# A three-helix minibinder against a copper-binding protein from Parvibaculum

Target, the copper-binding protein: MKMRFAALLTASLALATSSAFASDMDDGHNHAAAYGEPGDAKKADRTVTIEATEIAFNVKELTFRKGETVRFVFVNKGEQPHEFMIADAAELADHRQMMQQMAGMSMESMGHKSPNAISTEPGETKELVWTFTNAGEFQFACNYPGHAEVGMEGKIVVK

Starting binder, a 63-residue minibinder: NFNELLIKAAKLLIKVGKSNYEEVEKEYKELMKEVESSPDSERSRYYERLIKLIKRKIKKKAQ

Modelled complex:
Amino acid sequence: MKMRFAALLTASLALATSSAFASDMDDGHNHAAAYGEPGDAKKADRTVTIEATEIAFNVKELTFRKGETVRFVFVNKGEQPHEFMIADAAELADHRQMMQQMAGMSMESMGHKSPNAISTEPGETKELVWTFTNAGEFQFACNYPGHAEVGMEGKIVVK
Amino acid sequence: NFNELLIKAAKLLIKVGKSNYEEVEKEYKELMKEVESSPDSERSRYYERLIKLIKRKIKKKAQ
């Protein structure tokens, strides 16, 4: 039997445990956020592919309409882990600080889950469905230590 | 400090794919001098994973 099956089962169990824990942490941060909420894939208005290369996204600015549901397909073409997180500047900065502290402790703690983010290992493709509920200027970034600082970030404009 | 080393390492990884061998090798040697002068307690597995990747890519350039 392939090691992937055992790892997937372990990851699934960890995800279920993390989901229960994350649900407690998410009630105050992501459900009422100005930049939006988790969307319904059946209602996606468009699909946007985001590619990560070695410490860069393939885009620097994205524009959406208020109320638009977007299916983001995040493709990690690099050899480093990468993250695609949608938030405002303050939340991204806070998350980045937290990941810097976790990197000083262990690699395992950097893999926590958030409903507004996708984390990928090299070669992975994952999806995030997001509804932009309010007009405004928001951001996306990779918050692995050092990545946003060297330019792995961009703008989101919702009109 | 440790965050500055992480930023330097990230910048070097970007350069390995785009820059000539001599520049990359020079920067790698400078980075490793800073790492060797840093307390072990400030290092992390994330940083070490990043350094190993940089070293591997530089070795491929030399081949």

No laboratory measurement stands behind what follows: the structures were computed, and each mutation's effect was judged from a structure prediction model's own rating of the interface.

## Tyr46 and the start of helix 3

The first variant carried Y46D. In the starting template, binder Tyr46, on helix 3, packed on target Met107, Met110, Tyr144 and Pro145, and hydrogen-bonded to the backbone of Pro145 and to His147. The mutation was predicted to be tolerated, with no real change, and the template stayed as it was. Asp46 kept only a contact with Pro145. The contacts do not explain why so large a loss cost so little.

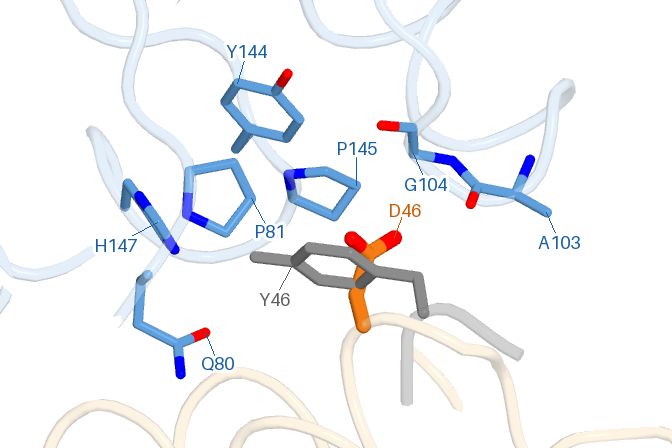
Close-up of Y46D with target residues Ala103, Tyr144, Pro145 and His147 among those drawn; the old side chain is gray, the new one orange and the target blue. Here and below, any dashes link polar atoms that lie close in one sampled model; a bond that most other predictions lack is treated as absent in the text.

A second variant combined R43Y, Y46M, L50S and R56H. Arg43, in a loop, had no steady target contact; Tyr46 made the contacts just described; Leu50 packed on target Gln80; and Arg56 formed a salt bridge with target Glu79. Together these mutations were tolerated according to the calculation, and the template was again retained. Met46 only grazed Ala103 and Gly104, Ser50 hydrogen-bonded to Gln80, and neither Tyr43 nor His56 held a target contact. The polar Ser50 probably suits the polar Gln80, though its share in the result cannot be isolated.

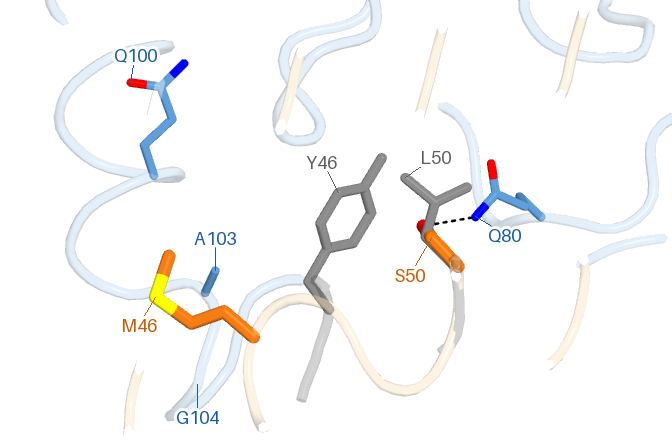
Close-up of Y46M and L50S, with the old binder laid onto the new pose and target Gln80, Gln100, Ala103 and Gly104 drawn.

## Helix 1 along Pro145 and Val150

L6M and R43K were tested together. Leu6, on helix 1, made only a glancing contact with target Pro145, and Arg43 had none that was steady. The pair was favored by the calculation, a plain improvement, and became the new template. Met6 now packed on Pro145, Phe2 gained Ala103 and Tyr46 gained Pro81, although Tyr46 lost Met110 and its hydrogen bond to the Pro145 backbone. Lys43 still touched nothing. The longer, flexible methionine may fill the space beside Pro145 better, but the two mutations were not separated.

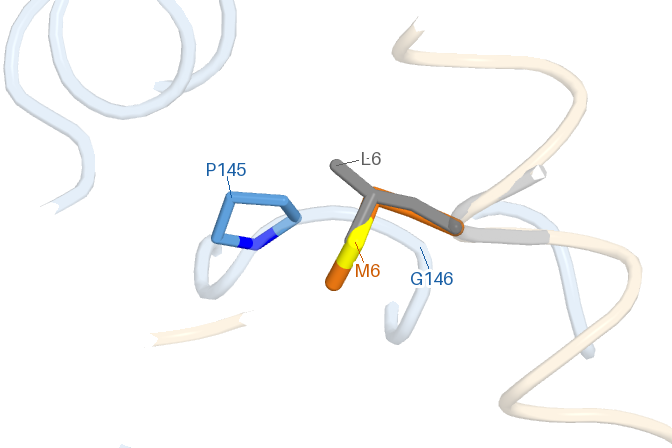
Close-up of L6M with target Pro145 and Gly146 drawn.

The following variant joined A10L, S44L, Y46F and L53M. Ala10 packed on target Val150; Ser44 lightly touched Ala103 and Gly104; Tyr46 packed on Pro81, Met107, Tyr144 and Pro145 and hydrogen-bonded to His147; Leu53 lay against Glu79 and Gln80. The set was predicted to be tolerated, essentially level with the template, which was kept. Leu10 reached Ile55, Gly146, His147 and Val150, and Met53 added Glu54, while Leu44 lost its contact and Leu13 left Glu54. Phe46 packed on Ala103, Met107 and Met110, but without a hydroxyl it could not replace the hydrogen bond to His147. Gains and losses may have offset each other.

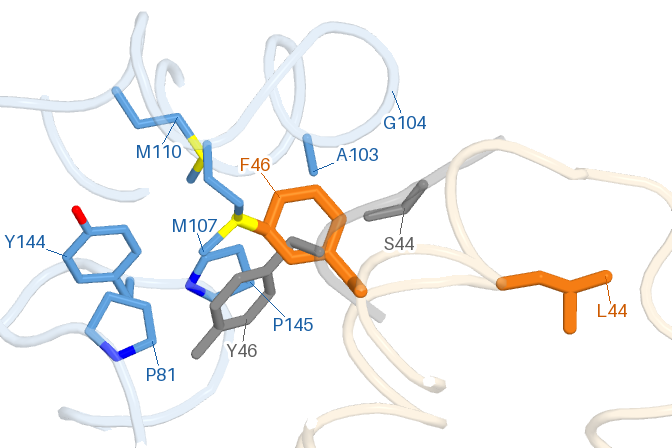
Close-up of Y46F and S44L with target Ala103, Met107, Met110, Tyr144 and Pro145 among the residues drawn.

I7H and I14W then altered two helix 1 residues. Ile7 packed on target Glu149, and Ile14 on Ile55 and Val150. The combination was strongly disfavored by the calculation, so the template did not change. The model no longer placed the binder with confidence, which leaves no new contacts to interpret. Exchanging two medium-sized aliphatic side chains for a polar ring and a bulky one probably suited this surface poorly; which did more harm is unknown.

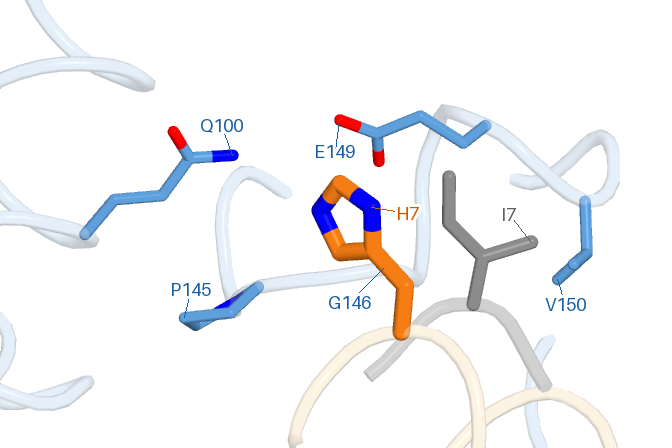
Close-up of I7H with target Gln100, Pro145, Gly146, Glu149 and Val150 drawn.

F2A was a single mutation at the beginning of helix 1, where Phe2 packed on target Ala103 and Pro145. It was predicted to be damaging, a plain loss, and was not carried forward. Ala2 made no steady target contact. The small methyl group presumably cannot cover the nonpolar surface that the phenylalanine ring had covered.

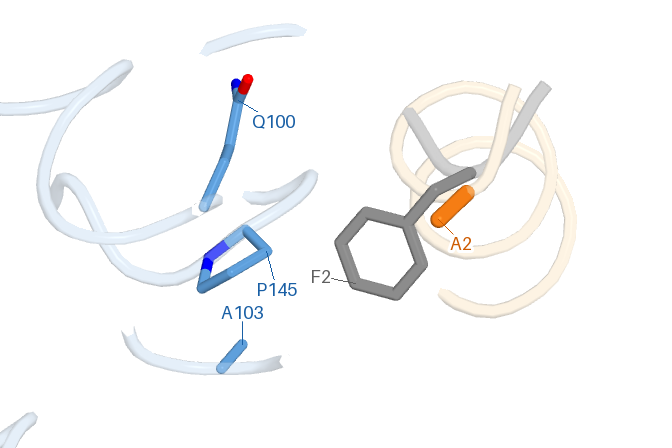
Close-up of F2A with target Gln100, Ala103 and Pro145 drawn.

## Helix 3 beside Glu79 and Glu121

Four mutations came next: I7L, R49W, L50Y and K57R. Ile7 packed on target Glu149; Arg49 packed on Pro81 and formed a salt bridge with Glu121; Leu50 packed on Gln80; Lys57 formed a salt bridge with Glu79. The calculation heavily disfavored the variant, and the template was retained. Confidence in the binder's placement was lost, so no replacement contacts can be read. Trp49 lacks the positive charge that paired with Glu121, a likely contributor, but the individual effects remain mixed.

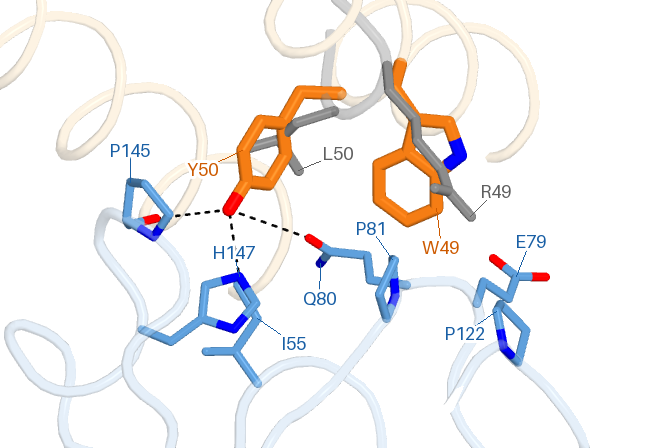
Close-up of R49W and L50Y with target Glu79, Gln80, Pro81, Pro122 and Pro145 among the residues drawn.

F2W was paired with K57H. Phe2 packed on target Ala103 and Pro145, while Lys57 held its salt bridge with Glu79. This pair was predicted to be severely damaging and was set aside. Here too the model gave no dependable placement. Tryptophan is aromatic but larger than phenylalanine, and histidine is a weaker partner for an acid than lysine; either could have contributed.

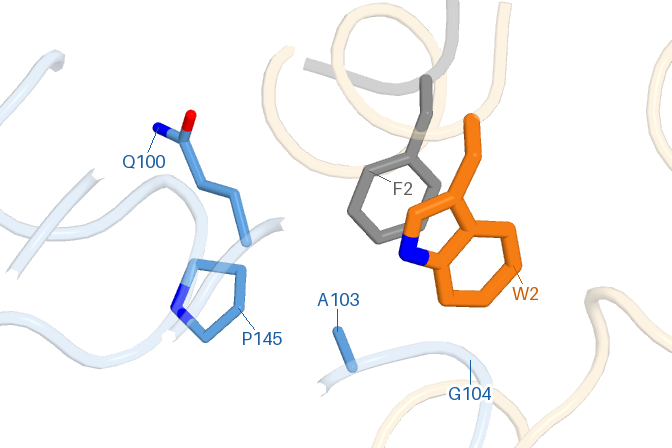
Close-up of F2W with target Gln100, Ala103, Gly104 and Pro145 drawn.

## Tyr47 and its neighbor Tyr46

Y47S changed a helix 3 residue with no steady target contact. The mutation was favored by a large margin and gave the new template. Ser47 did not touch the target either, but Tyr46 regained Met110 and the hydrogen bond to the Pro145 backbone. Because residue 47 itself stayed clear of the target, any benefit was probably indirect, and the contacts alone do not establish how it arose.

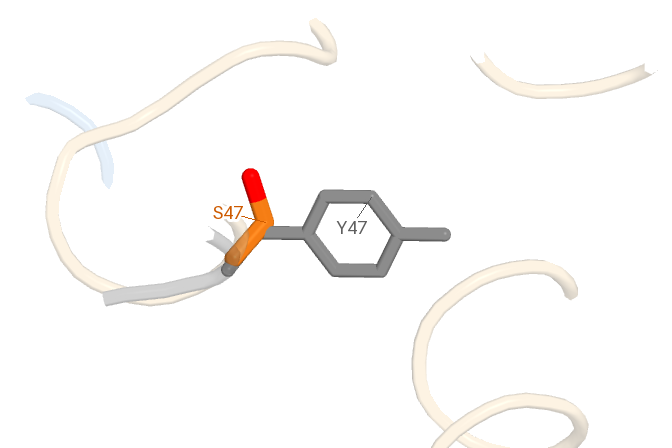
Close-up of Y47S, with the old binder laid onto the new pose and no target residue close enough to be drawn.

Against this template, Y46R and L53I were combined. Tyr46 again packed on target Met107, Met110, Tyr144 and Pro145, with hydrogen bonds to the Pro145 backbone and His147; Leu53 packed on Glu79 and Gln80. The double mutation was predicted to be highly damaging, and the template stood. Arg46 packed only on Ala103, Ile53 kept Glu79 but not Gln80, Ser44 lost its hydrogen bond to the Ala103 backbone, and Lys57 gained Glu54. A charged side chain probably made a poor substitute for the tyrosine ring among nonpolar neighbors, though L53I may also have mattered.

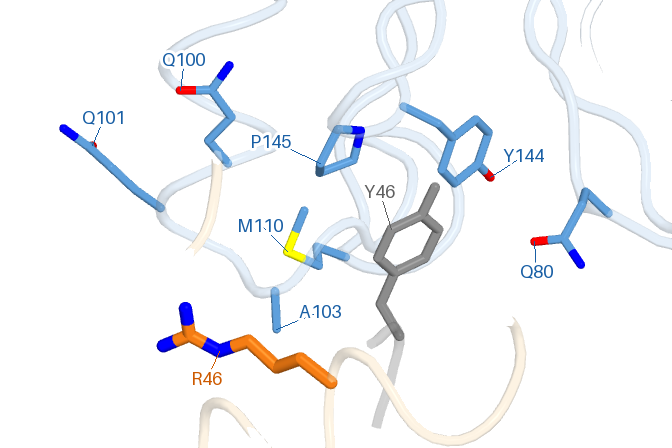
Close-up of Y46R with target Gln100, Ala103, Met110, Tyr144 and Pro145 among the residues drawn.

## The start of helix 1 and the Ser44 loop

F2Y, N3D, M6L and S44D were introduced together. Phe2 packed on target Ala103 and Pro145; Asn3 packed on and hydrogen-bonded to Gln100; Met6 packed on Pro145; Ser44 hydrogen-bonded to the Ala103 backbone. The variant was strongly disfavored and rejected. Tyr2 only brushed Ala103, Asp3 kept its hydrogen bond but not its packing, Leu6 still packed on Pro145, and Asp44 packed on Ala103 and Gly104. The weakened contact at position 2 is a plausible factor, but blame cannot be assigned among four mutations.

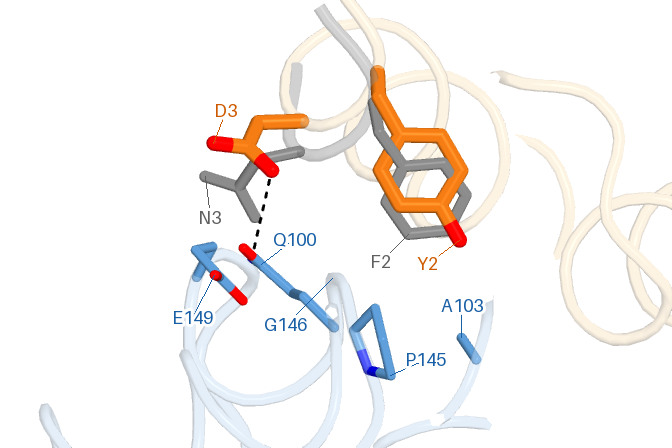
Close-up of N3D and F2Y with target Gln100, Ala103, Pro145, Gly146 and Glu149 drawn.

N3R was tried alone at the position where Asn3 packed on and hydrogen-bonded to target Gln100. It was predicted to be tolerated, about equal to the template, which remained in place. Arg3 still packed on Gln100, lost the hydrogen bond and gained a salt bridge with Glu149. The new pairing of opposite charges may have compensated for the lost bond.

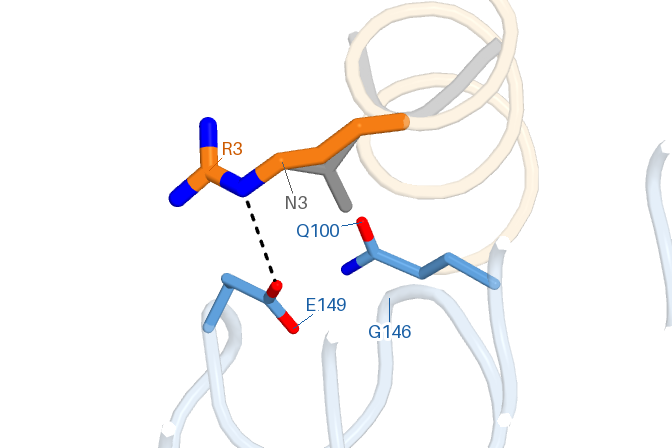
Close-up of N3R with target Gln100, Gly146 and Glu149 drawn.

F2L and A10L enlarged one helix 1 side chain and replaced the ring of another. Phe2 packed on target Ala103 and Pro145, Ala10 on Val150. The pair was predicted to be very damaging and was not adopted. Leu2 packed on Pro145, Gly146 and Glu149; Leu10 reached Ile55, Gly146, His147 and Val150; Ile7 exchanged Glu149 for Val150; and Asn3 lost both contacts with Gln100. Loss of the aromatic ring at position 2 may have contributed, but the variant does not separate it from the added bulk at position 10.

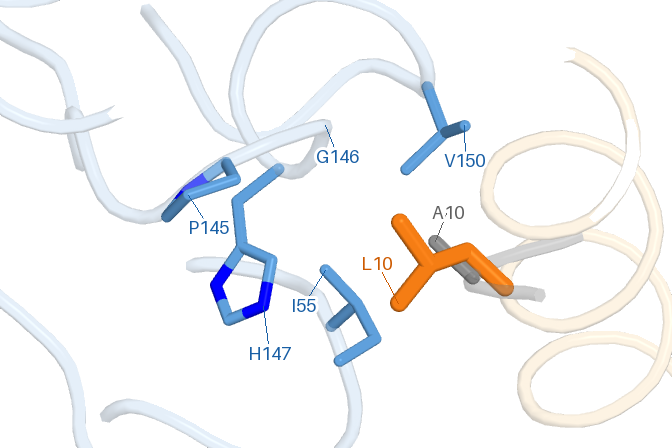
Close-up of A10L with target Ile55, Pro145, Gly146, His147 and Val150 drawn.

## Tyr46, Arg49 and Arg56 on helix 3

Y46F and R49Q were combined next. Tyr46 had its full set of contacts with target Met107, Met110, Tyr144, Pro145 and His147, and Arg49 packed on Pro81 and paired with Glu121. The calculation disfavored the change by a wide margin, and the template was unchanged. The binder shifted on the target: neither Phe46 nor Gln49 held a contact, and Leu13, Ser44 and Leu50 lost theirs with Glu54, the Ala103 backbone and Gln80. Arg45 gained a hydrogen bond to the Gln100 backbone. Neutral glutamine cannot form the former salt bridge, which may have helped loosen this arrangement.

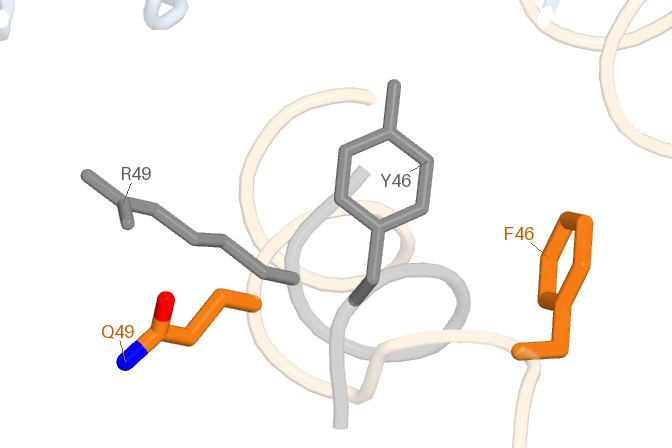
Close-up of Y46F and R49Q, with the old binder laid onto the new pose and no target residue close enough to be drawn.

R56Y, a single mutation, replaced the arginine that formed a salt bridge with target Glu79. It was predicted to be tolerated, with no clear gain or loss, and the template was kept. Tyr56 had no steady target contact. Lys57 also paired with Glu79 in the template, which may explain why losing one positive charge mattered little.

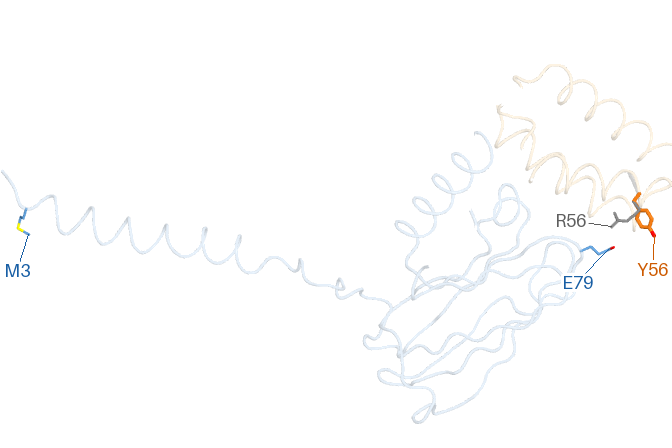
Close-up of R56Y with target Met3 and Glu79 drawn.

## The loop at position 44 and helix positions around it

K11R, V24A, S44T and I58V were made together. Lys11 packed on target Val150 and Ser44 hydrogen-bonded to the Ala103 backbone, whereas Val24 and Ile58 had no steady target contact. The set was predicted to be advantageous, a plain gain, and became the new template. Arg11 only skimmed Val150; Thr44 packed on Ala103 and Gly104 in place of the hydrogen bond; Ala24 and Val58 remained without contacts. Threonine's extra methyl group may favor that packing, but the gain belongs to the set.

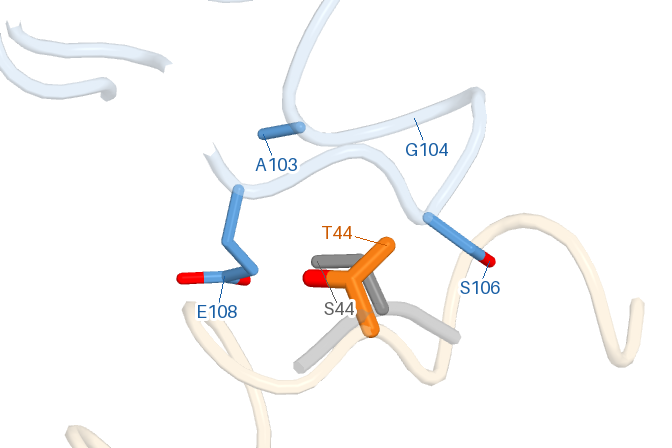
Close-up of S44T with target Ala103, Gly104, Ser106 and Glu108 drawn.

E36D and L50P followed. Glu36, on helix 2, had no steady target contact, and Leu50 packed on target Gln80. The pair was predicted to be profoundly damaging and was discarded. Asp36 remained without contact and Pro50 scarcely met Gln80. Leu13 exchanged Glu54 for Gln80, Thr44 lost Ala103 and Tyr46 lost Met110. Proline generally disrupts a helix, so L50P is the likelier cause, though it was not tested alone.

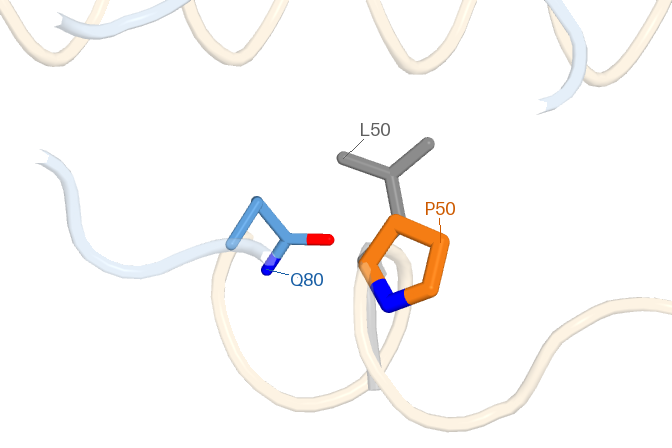
Close-up of L50P with target Gln80 drawn.

Another variant brought together I14M, R45I, L53Y and R56M. Ile14 packed on target Ile55 and Val150, Arg45 weakly touched Glu108, Leu53 packed on Glu79 and Gln80, and Arg56 paired with Glu79. The combination was strongly disfavored, leaving the template intact. Met14 kept both contacts, Ile45 packed on Met107, Tyr53 packed on and hydrogen-bonded to Glu79 but lost Gln80, and Met56 made no contact. Elsewhere, Leu13 moved from Glu54 to Gln80, Arg49 from Pro81 to Met107, and Tyr46 gained Ala103 but lost the Pro145 backbone. Removing two positive charges near an acidic surface may have hurt, but the cause is unresolved.

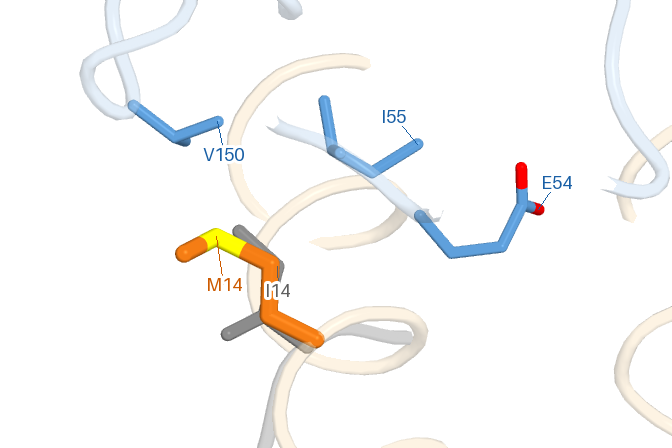
Close-up of I14M with target Glu54, Ile55 and Val150 drawn.

The best design overall was therefore the variant with K11R, V24A, S44T and I58V, built on L6M, R43K and Y47S. It was rated far above the starting binder, with a confidently predicted interface.

Final binder: NFNELMIKAARLLIKVGKSNYEEAEKEYKELMKEVESSPDSEKTRYSERLIKLIKRKVKKKAQ

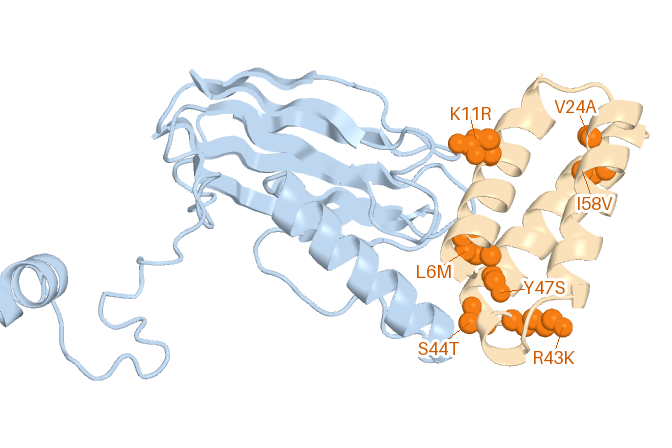
The whole final complex, with the target pale blue, the binder pale orange and the side chains that differ from the start shown as orange spheres.

## What this target wants from a binder

The predictions favor a nonpolar helix 1 face against target Pro145, Ile55 and Val150. Phenylalanine is the best-supported choice at position 2: alanine alone was worse, while tryptophan, tyrosine and leucine failed only in combinations. Methionine at 6 and isoleucine at 7 and 14 are reasonable choices, though none was isolated. Position 3 is more flexible, accepting asparagine or arginine.

On helix 3, Tyr46 offers both packing and hydrogen bonds, yet its replacement was sometimes tolerated, so it is useful rather than proven essential. Keeping Arg49 opposite Glu121 and Lys57 opposite Glu79 is prudent, since every variant that changed either fared far worse, always alongside other mutations. Arg56 appears dispensable on its own. Leucine at 50 and 53 is a sound default, although serine and methionine, respectively, were tolerated in combinations; proline at 50 is best avoided.

Residues away from the target also deserve attention: Y47S alone brought a large predicted gain without touching it. Threonine at 44 belonged to a favorable set, but its own effect remains open.